User: Bacterial zeta toxin offers a largely helical surface where hydrophobic side chains lie among charged and polar ones. How does a minibinder cover the greasy parts while satisfying their polar neighbours?

Target sequence: MPKLYIISGCNGAGKTTASYTILPEMLDCREFVNADEIARGISPFKPESVSIQAGKIMIERISNLMANGTDFAIETTLATKIYAKIIRYAQERGYKVTLLFFWLSMPNLAVERVKMRVASGGHNIEEKTIRRRYDIGIKNLFSLYIPLCEYWMIINNSTIPQELIAEGGKSMEPKIYNKTTYNKLINYERTGD

Starting binder, 89 residues: SIYDNDDDYHDLVVFGVLMILELHGFDFDEDSEPDDGEVSEEKRERVLSLVKQLLEHREKKLDGNPKAKKKFKKRAKKLYNKVEKFLSN

Predicted starting complex, target first:
Amino acid sequence: MPKLYIISGCNGAGKTTASYTILPEMLDCREFVNADEIARGISPFKPESVSIQAGKIMIERISNLMANGTDFAIETTLATKIYAKIIRYAQERGYKVTLLFFWLSMPNLAVERVKMRVASGGHNIEEKTIRRRYDIGIKNLFSLYIPLCEYWMIINNSTIPQELIAEGGKSMEPKIYNKTTYNKLINYERTGD
Amino acid sequence: SIYDNDDDYHDLVVFGVLMILELHGFDFDEDSEPDDGEVSEEKRERVLSLVKQLLEHREKKLDGNPKAKKKFKKRAKKLYNKVEKFLSN
């Protein structure tokens, strides 16, 4: 039974690190699909300059992985709803979908972690984009992505060690380990209107 | 094959368009309102050109199936127009 893993969270939440450690060691998944990594593999210092190549490769790679029934993972902030189409597409082909959401307790921490990554040679992201993705990702997590997935975990990655906040799935009542944080997340509202 | 279903082909092409846009800092959904950031005319034109090139590339993959190609061309034009509207800020 093929597995699709959605490694999710805002920029700076630790998605890429988790993908390189958790996927091969804990989940026995070695196929990781990440547009930034593809683009950086072609053009390490100017990945946007090869965005057309990254888009082409992403389409073909996902198509081939699903045609072969290969386990794979996708990294996303959940800031868009388009990944729901990929999830449904995989489920129609017999995939079971597991979503891991890496949460940071403050959007300021996300901004700071991206700054640290840029200082170490990583890709920069505008602060307003980081903050937007932080907000929208939490809202989409609960409104769209959790109902779609066979299994999900919310992990507080603000400090070491990580904290498991909650887990659940289509056939599983939610198990909530930190009720205060979970209630904050499920009631998350954009300030203003 | 994934290419044997028009709706699945469209969804993967939308995903490829999303990858281009994400690399340029945009979070696109097909029902999105225009991006709330300031976008220079030069960046808008460059990103639209890249999206158009991807769509033309995927259309050419259908050269052996005229019916699928015609359906794709119609859907691709709608998708392009949605991206154009999204980048109009």

Reply: Everything said here about binding, structures and outcomes alike, comes from computed predictions rather than measurements. The binder's first helix lies across target M58, I62, I82, Y83 and I86, the following loop reaches target R132 and R133, and its second helix rests on target I52, K56 and I59. Each design is compared with its parent, the best design so far.

User: What does D27Q do in the binder's loop?

Reply: It gives a comparable predicted binder, so the parent stays. D27 forms salt bridges with target R132 and R133, whereas glutamine hydrogen-bonds to R133. Binder D35 picks up a salt bridge with R132, which may compensate.

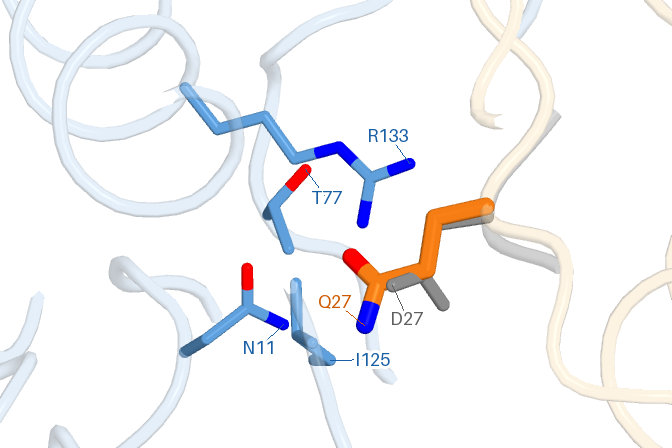
D27Q near target T77 and R133, with the old binder laid onto the new pose, the old side chain gray, the new one orange and target residues blue. Dashes in these pictures mark polar contacts in a single prediction; a bond that most other predictions lack is treated as absent in the text.

User: And L50A, in the second helix?

Reply: This is a far better predicted binder, and it becomes the parent. Alanine touches target I52 just as leucine does, while binder V14 gains contact with target K85 and the backbone of binder F28 hydrogen-bonds to target T80. The smaller side chain may let the whole binder settle more comfortably.

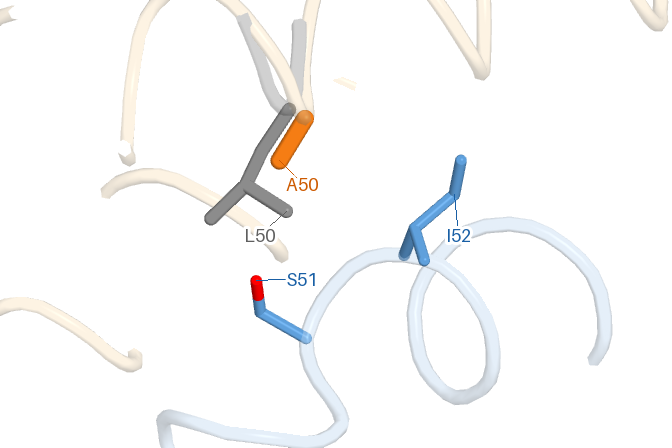
L50A beside target S51 and I52.

User: How does F15L fare in the first helix?

Reply: It makes a poorer predicted binder. Leucine keeps the ring's contacts with target M58, Y83 and I86 but exchanges I62 for I82, and binder E22 loses its hydrogen bond to Y83. In this parent, leucine may fill the hydrophobic patch less well.

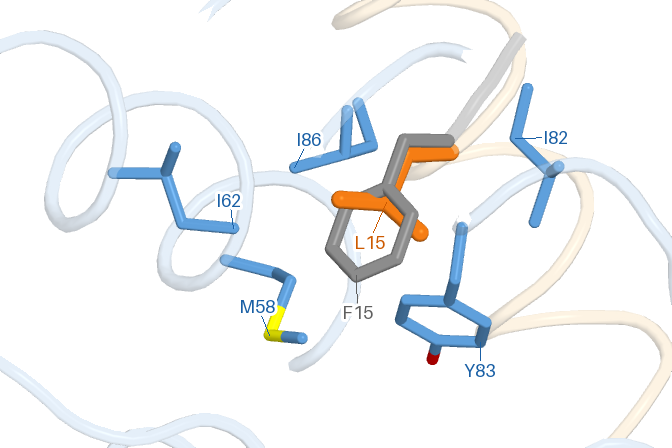
F15L among target M58, I62, I82, Y83 and I86.

User: What about A50V?

Reply: A far poorer predicted binder results. Valine touches target S51 as well as I52, and the distant salt bridge between binder D11 and target K85 disappears. Branching next to the backbone plausibly disturbs how the helices sit.

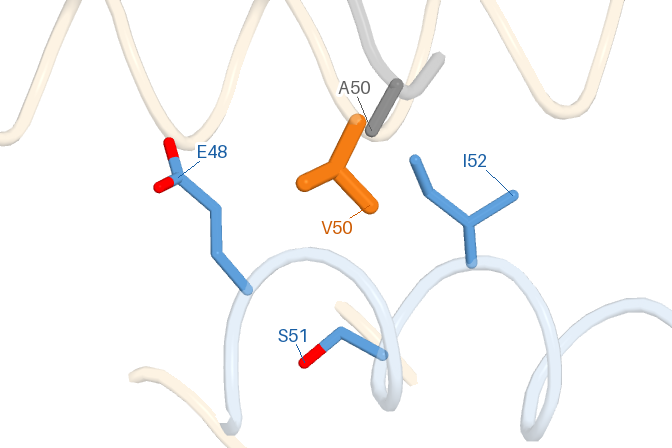
A50V with target E48, S51 and I52.

User: And A50Q at the same position?

Reply: The design is a poorer predicted binder, so alanine stays. Glutamine still touches target I52 and adds a hydrogen bond to S51, but binder H24 loses its bonds to S51 and the backbone of target E48. The new bond seems to come at the expense of existing ones.

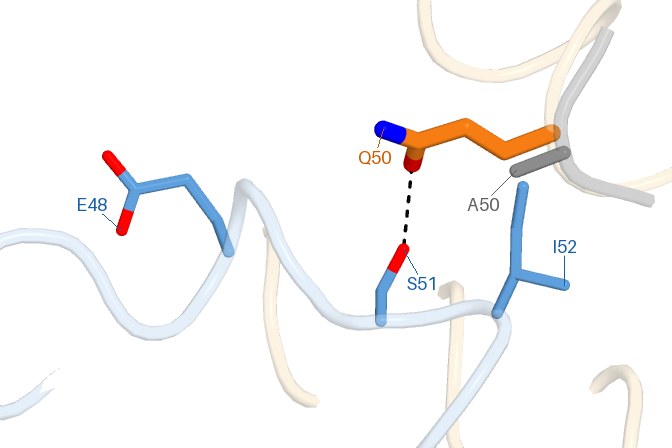
A50Q with target E48, S51 and I52.

User: What happens with I20K and L23R in the first helix, D29Y in the loop and L54I in the second helix?

Reply: Together they give a far poorer predicted binder that cannot be placed reliably on the target. In the parent, I20 touches target S51 and I52, L23 touches D36, A39 and S51, D29 hydrogen-bonds around T80 to I82, and L54 meets K56 and I59. Burying new positive charges could be costly, but no single mutation can be blamed.

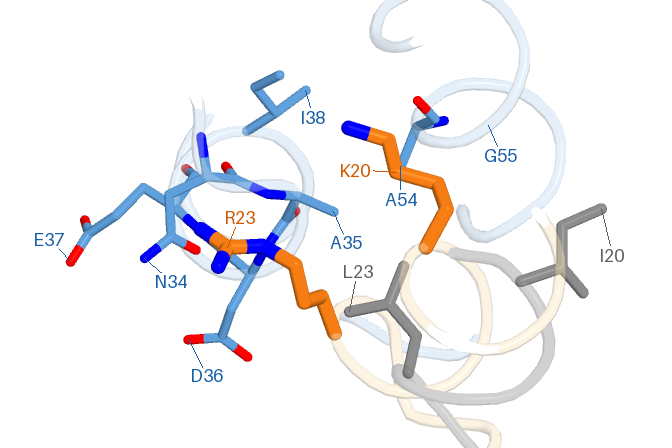
L23R and I20K near target D36, E37 and A54, with the variant laid onto the parent's pose.

User: How about D8Q and M19F in the first helix, with D27W in the loop and Q53V in the second helix?

Reply: That is a far poorer predicted binder. Position 8 loses its contact with target Y89 and its salt bridge to R93. W27 hydrogen-bonds to target T77 but gives up the bridges to R132 and R133, while binder F19 and V53 keep their predecessors' partners. Lost charge pairing may contribute, though D27Q alone is tolerated.

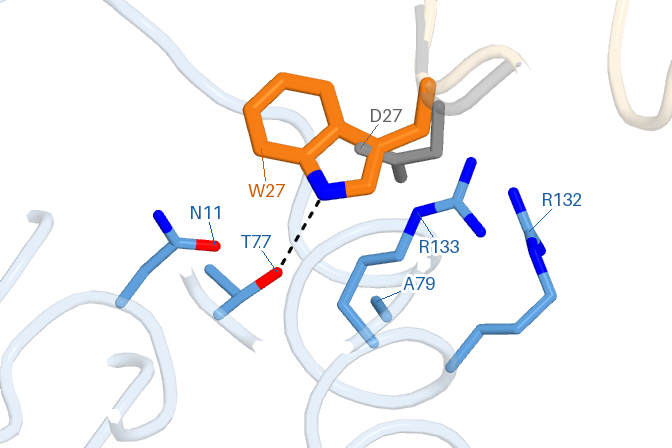
D27W near target T77, A79, R132 and R133.

User: What does L18T do in the first helix?

Reply: The predicted binder is about as good as the parent, which is kept. Threonine retains leucine's contacts with target T80 and I82 but does not reach Y83. Binder M19 now touches that tyrosine, perhaps making up the difference.

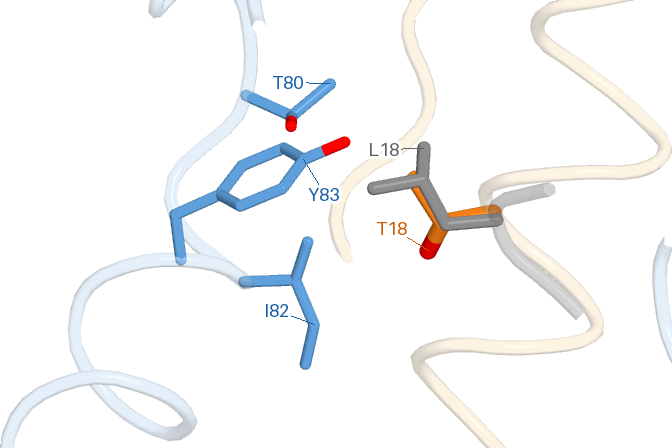
L18T beside target T80, I82 and Y83.

User: And H24S, at the end of that helix?

Reply: Serine makes a far poorer predicted binder. Histidine rests against target E48 and hydrogen-bonds to its backbone and to S51, whereas serine holds no lasting contact. It is probably too short to span this polar site.

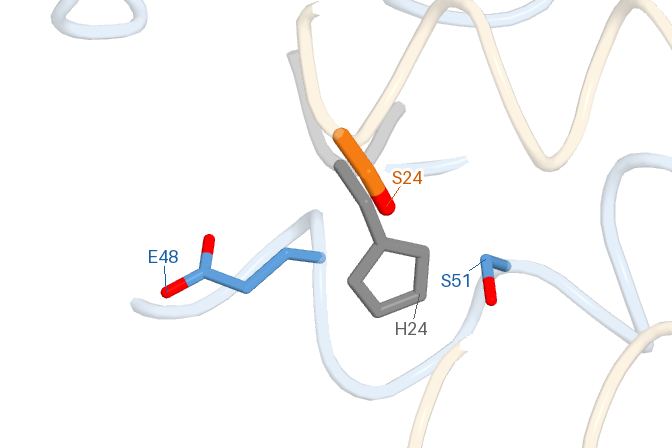
H24S with target E48 and S51.

User: What comes of combining V14Y, F15V, H24N and D29Y?

Reply: They yield a far poorer predicted binder. Binder Y14 keeps valine's partners, but V15 loses target Y83, N24 only grazes target E48 and S51, and Y29 leans on target K81 without aspartate's hydrogen bonds. The loss at position 24 echoes H24S, although its share cannot be separated here.

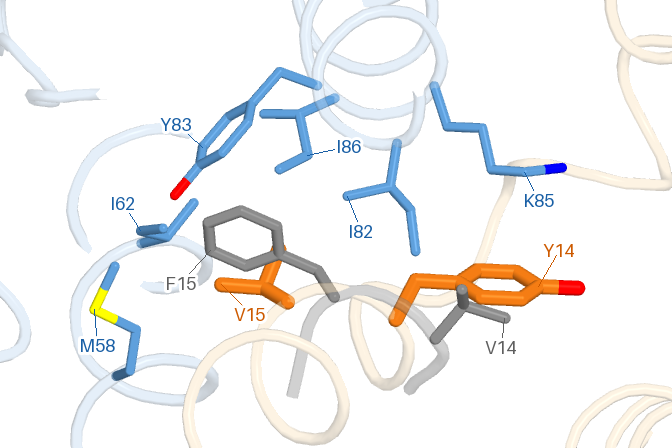
F15V and V14Y near target M58, I62, I82, Y83, K85 and I86.

User: What about G25D, in the loop after the first helix?

Reply: It is neither a better nor a poorer predicted binder, and glycine stays. Glycine only brushes target R133, while aspartate hydrogen-bonds to target H123. Binder H24 meanwhile loses its bond to the target E48 backbone, so gain and loss may cancel.

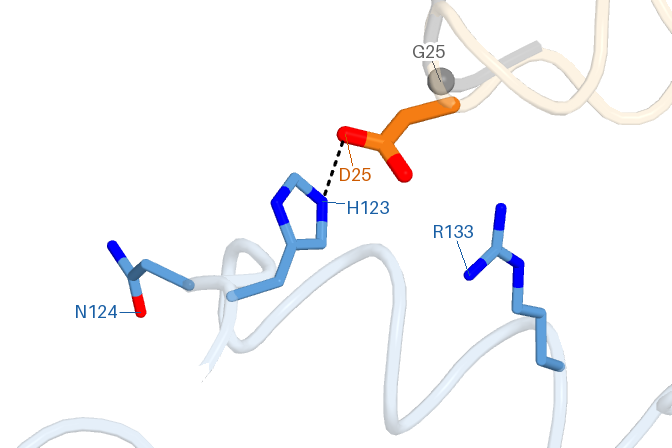
G25D near target H123, N124 and R133.

User: And D8V, L12F, F15L and M19T, all along the first helix?

Reply: This set produces a better predicted binder, and all four mutations pass into the new parent. Where L12 touches target Y89, F12 also reaches I59, I62, S63 and I86. L15 leaves target M58 and I62 and gains I82, while T19 trades target A35 for A54 and G55, keeping M58. V8 stays on target Y89, shedding both a salt bridge with R93 and a like-charge approach to E92.

F15L alone is unfavourable, so its neighbours appear to matter. The ring at binder position 12 may cover what the ring at 15 vacates, but no design isolates that effect.

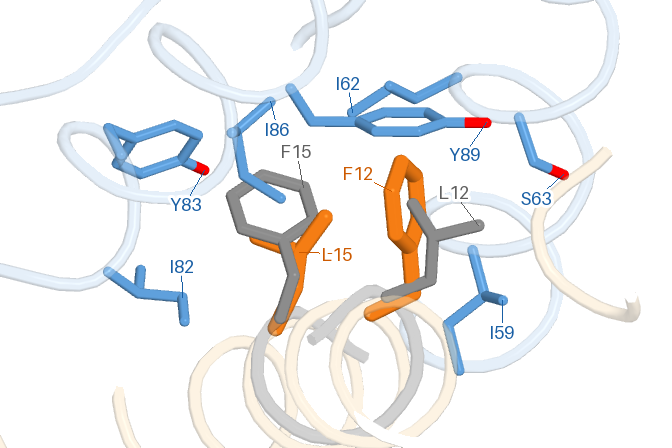
L12F and F15L among target I59, I62, I82, I86 and Y89.

User: How do V13M and L15V in the first helix fare alongside D27Q and A50W?

Reply: The outcome is a far poorer predicted binder, in a shifted pose. Binder position 13 remains marginal, V15 keeps only target I86, and Q27 loses the arginine salt bridges. W50 touches target S51 instead of I52. Its bulk is a plausible cause, given the other substitutions there, but the thinner packing at 15 could also matter.

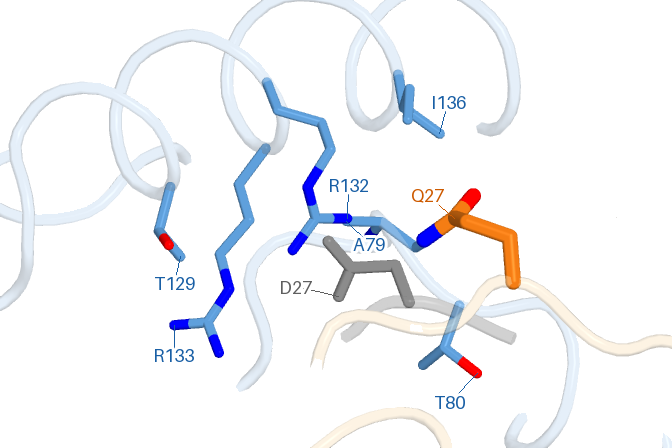
D27Q near target A79, T80, R132 and R133.

User: What does L18V do?

Reply: Valine gives a better predicted binder and is carried forward. It touches target T80 and I82 just as leucine does, and binder L23 gains contact with target D36, so the contacts explain little. A compact nonpolar group may suit this spot, though the similarly shaped threonine appears only in a different parent.

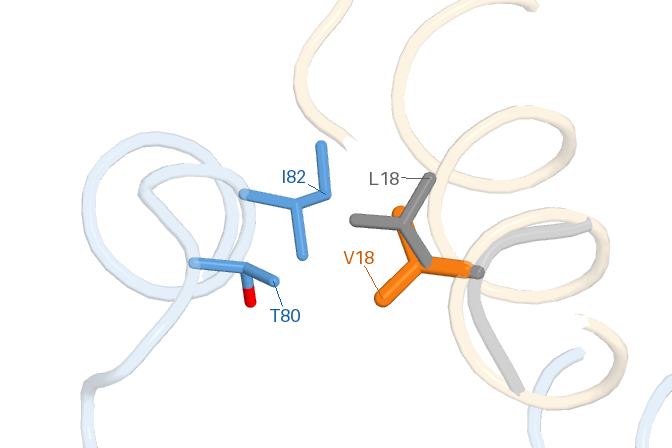
L18V beside target T80 and I82.

User: What about T19M and H24Q with the loop mutations D27Y and E38Y?

Reply: The combination is a poorer predicted binder. M19 exchanges target A54 and G55 for A35 and Y83. Q24 keeps the bond to the target E48 backbone but loses S51. Y27 lies against target T77, A79, T80 and R133 without salt bridges, and position 38 has little contact before or after. Binder D35 and D36 gain bridges to target R132 and K128, apparently too little to offset the other changes.

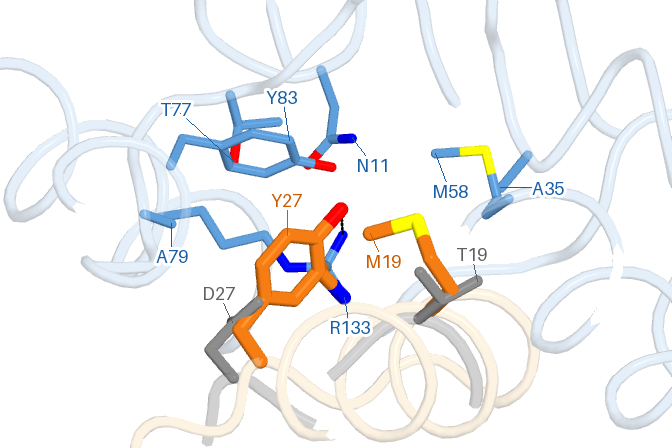
D27Y and T19M near target A35, M58, T77, Y83 and R133.

User: And G25Q?

Reply: As a predicted binder it is level with the parent, which stays. Glutamine preserves glycine's backbone bond to target R132, adds hydrogen bonds to T129 and the backbones of N124 and E126, and touches I125. The cost of stripping water from these groups and ordering a flexible side chain may absorb the gain.

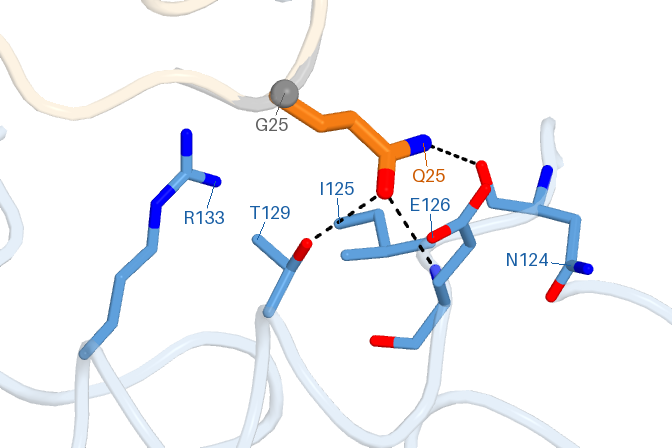
G25Q with target N124, I125, E126 and T129.

User: How does V8I do?

Reply: It gives an essentially equivalent predicted binder, so valine is retained. Both side chains rest on target Y89, and the extra carbon finds no new partner.

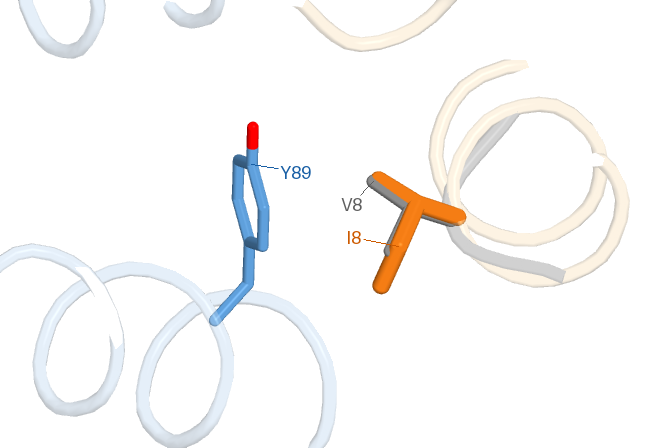
V8I beside target Y89.

User: And H57N, in the second helix?

Reply: This predicted binder is on a par with the parent and is not adopted. Asparagine touches target K56 as histidine does. Binder K61 gains a salt bridge with target E60 while binder L54 loses target I59, possibly an even trade.

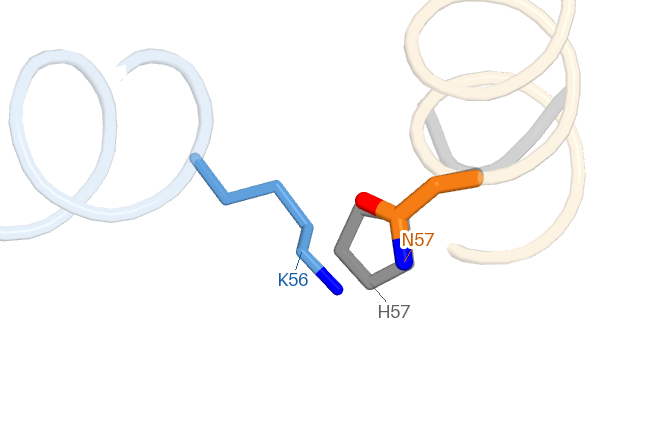
H57N beside target K56.

User: Which design comes out best overall?

Reply: The one carrying D8V, L12F, F15L, L18V, M19T and L50A. It is a far better predicted binder than the start, with a confidently modelled interface.

Its sequence is: SIYDNDDVYHDFVVLGVVTILELHGFDFDEDSEPDDGEVSEEKRERVLSAVKQLLEHREKKLDGNPKAKKKFKKRAKKLYNKVEKFLSN

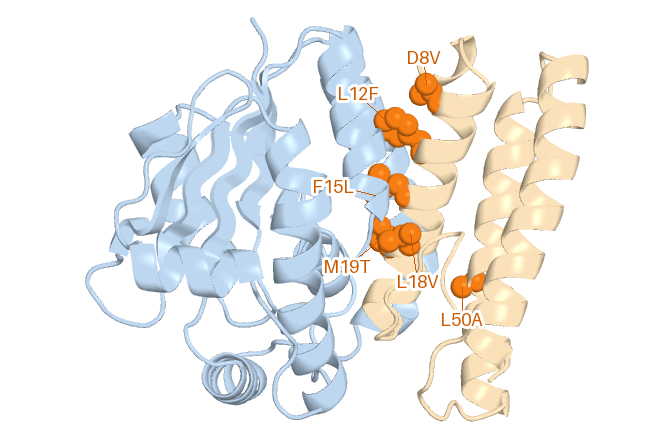
The final complex, with the target pale blue, the binder pale orange and side chains that differ from the start as orange spheres.

User: So what does this target want from a binder?

Reply: The predictions favor a mostly nonpolar first-helix face whose side chains are sized as a group. Binder F12 spans target I59, I62, I86 and Y89, binder L15 and V18 cover the area around target I82, and binder T19 sits against target A54, G55 and M58. Either valine or isoleucine serves at binder position 8.

They also favor a small alanine at binder position 50, against target I52, and histidine at 24, bonded to target E48 and S51. Binder D11, D27 and R58 supply complementary charges and D29 a hydrogen bond to the target backbone, although D27 can give way to glutamine in the starting design. Binder positions 25 and 57 accept the polar replacements tried, with no predicted gain.

The predictions argue against enlarging position 50, shortening 24, or shrinking 15 without changing its neighbours, and they suggest caution over charges at 20 and 23. Extra hydrogen bonds alone do not ensure a better predicted binder.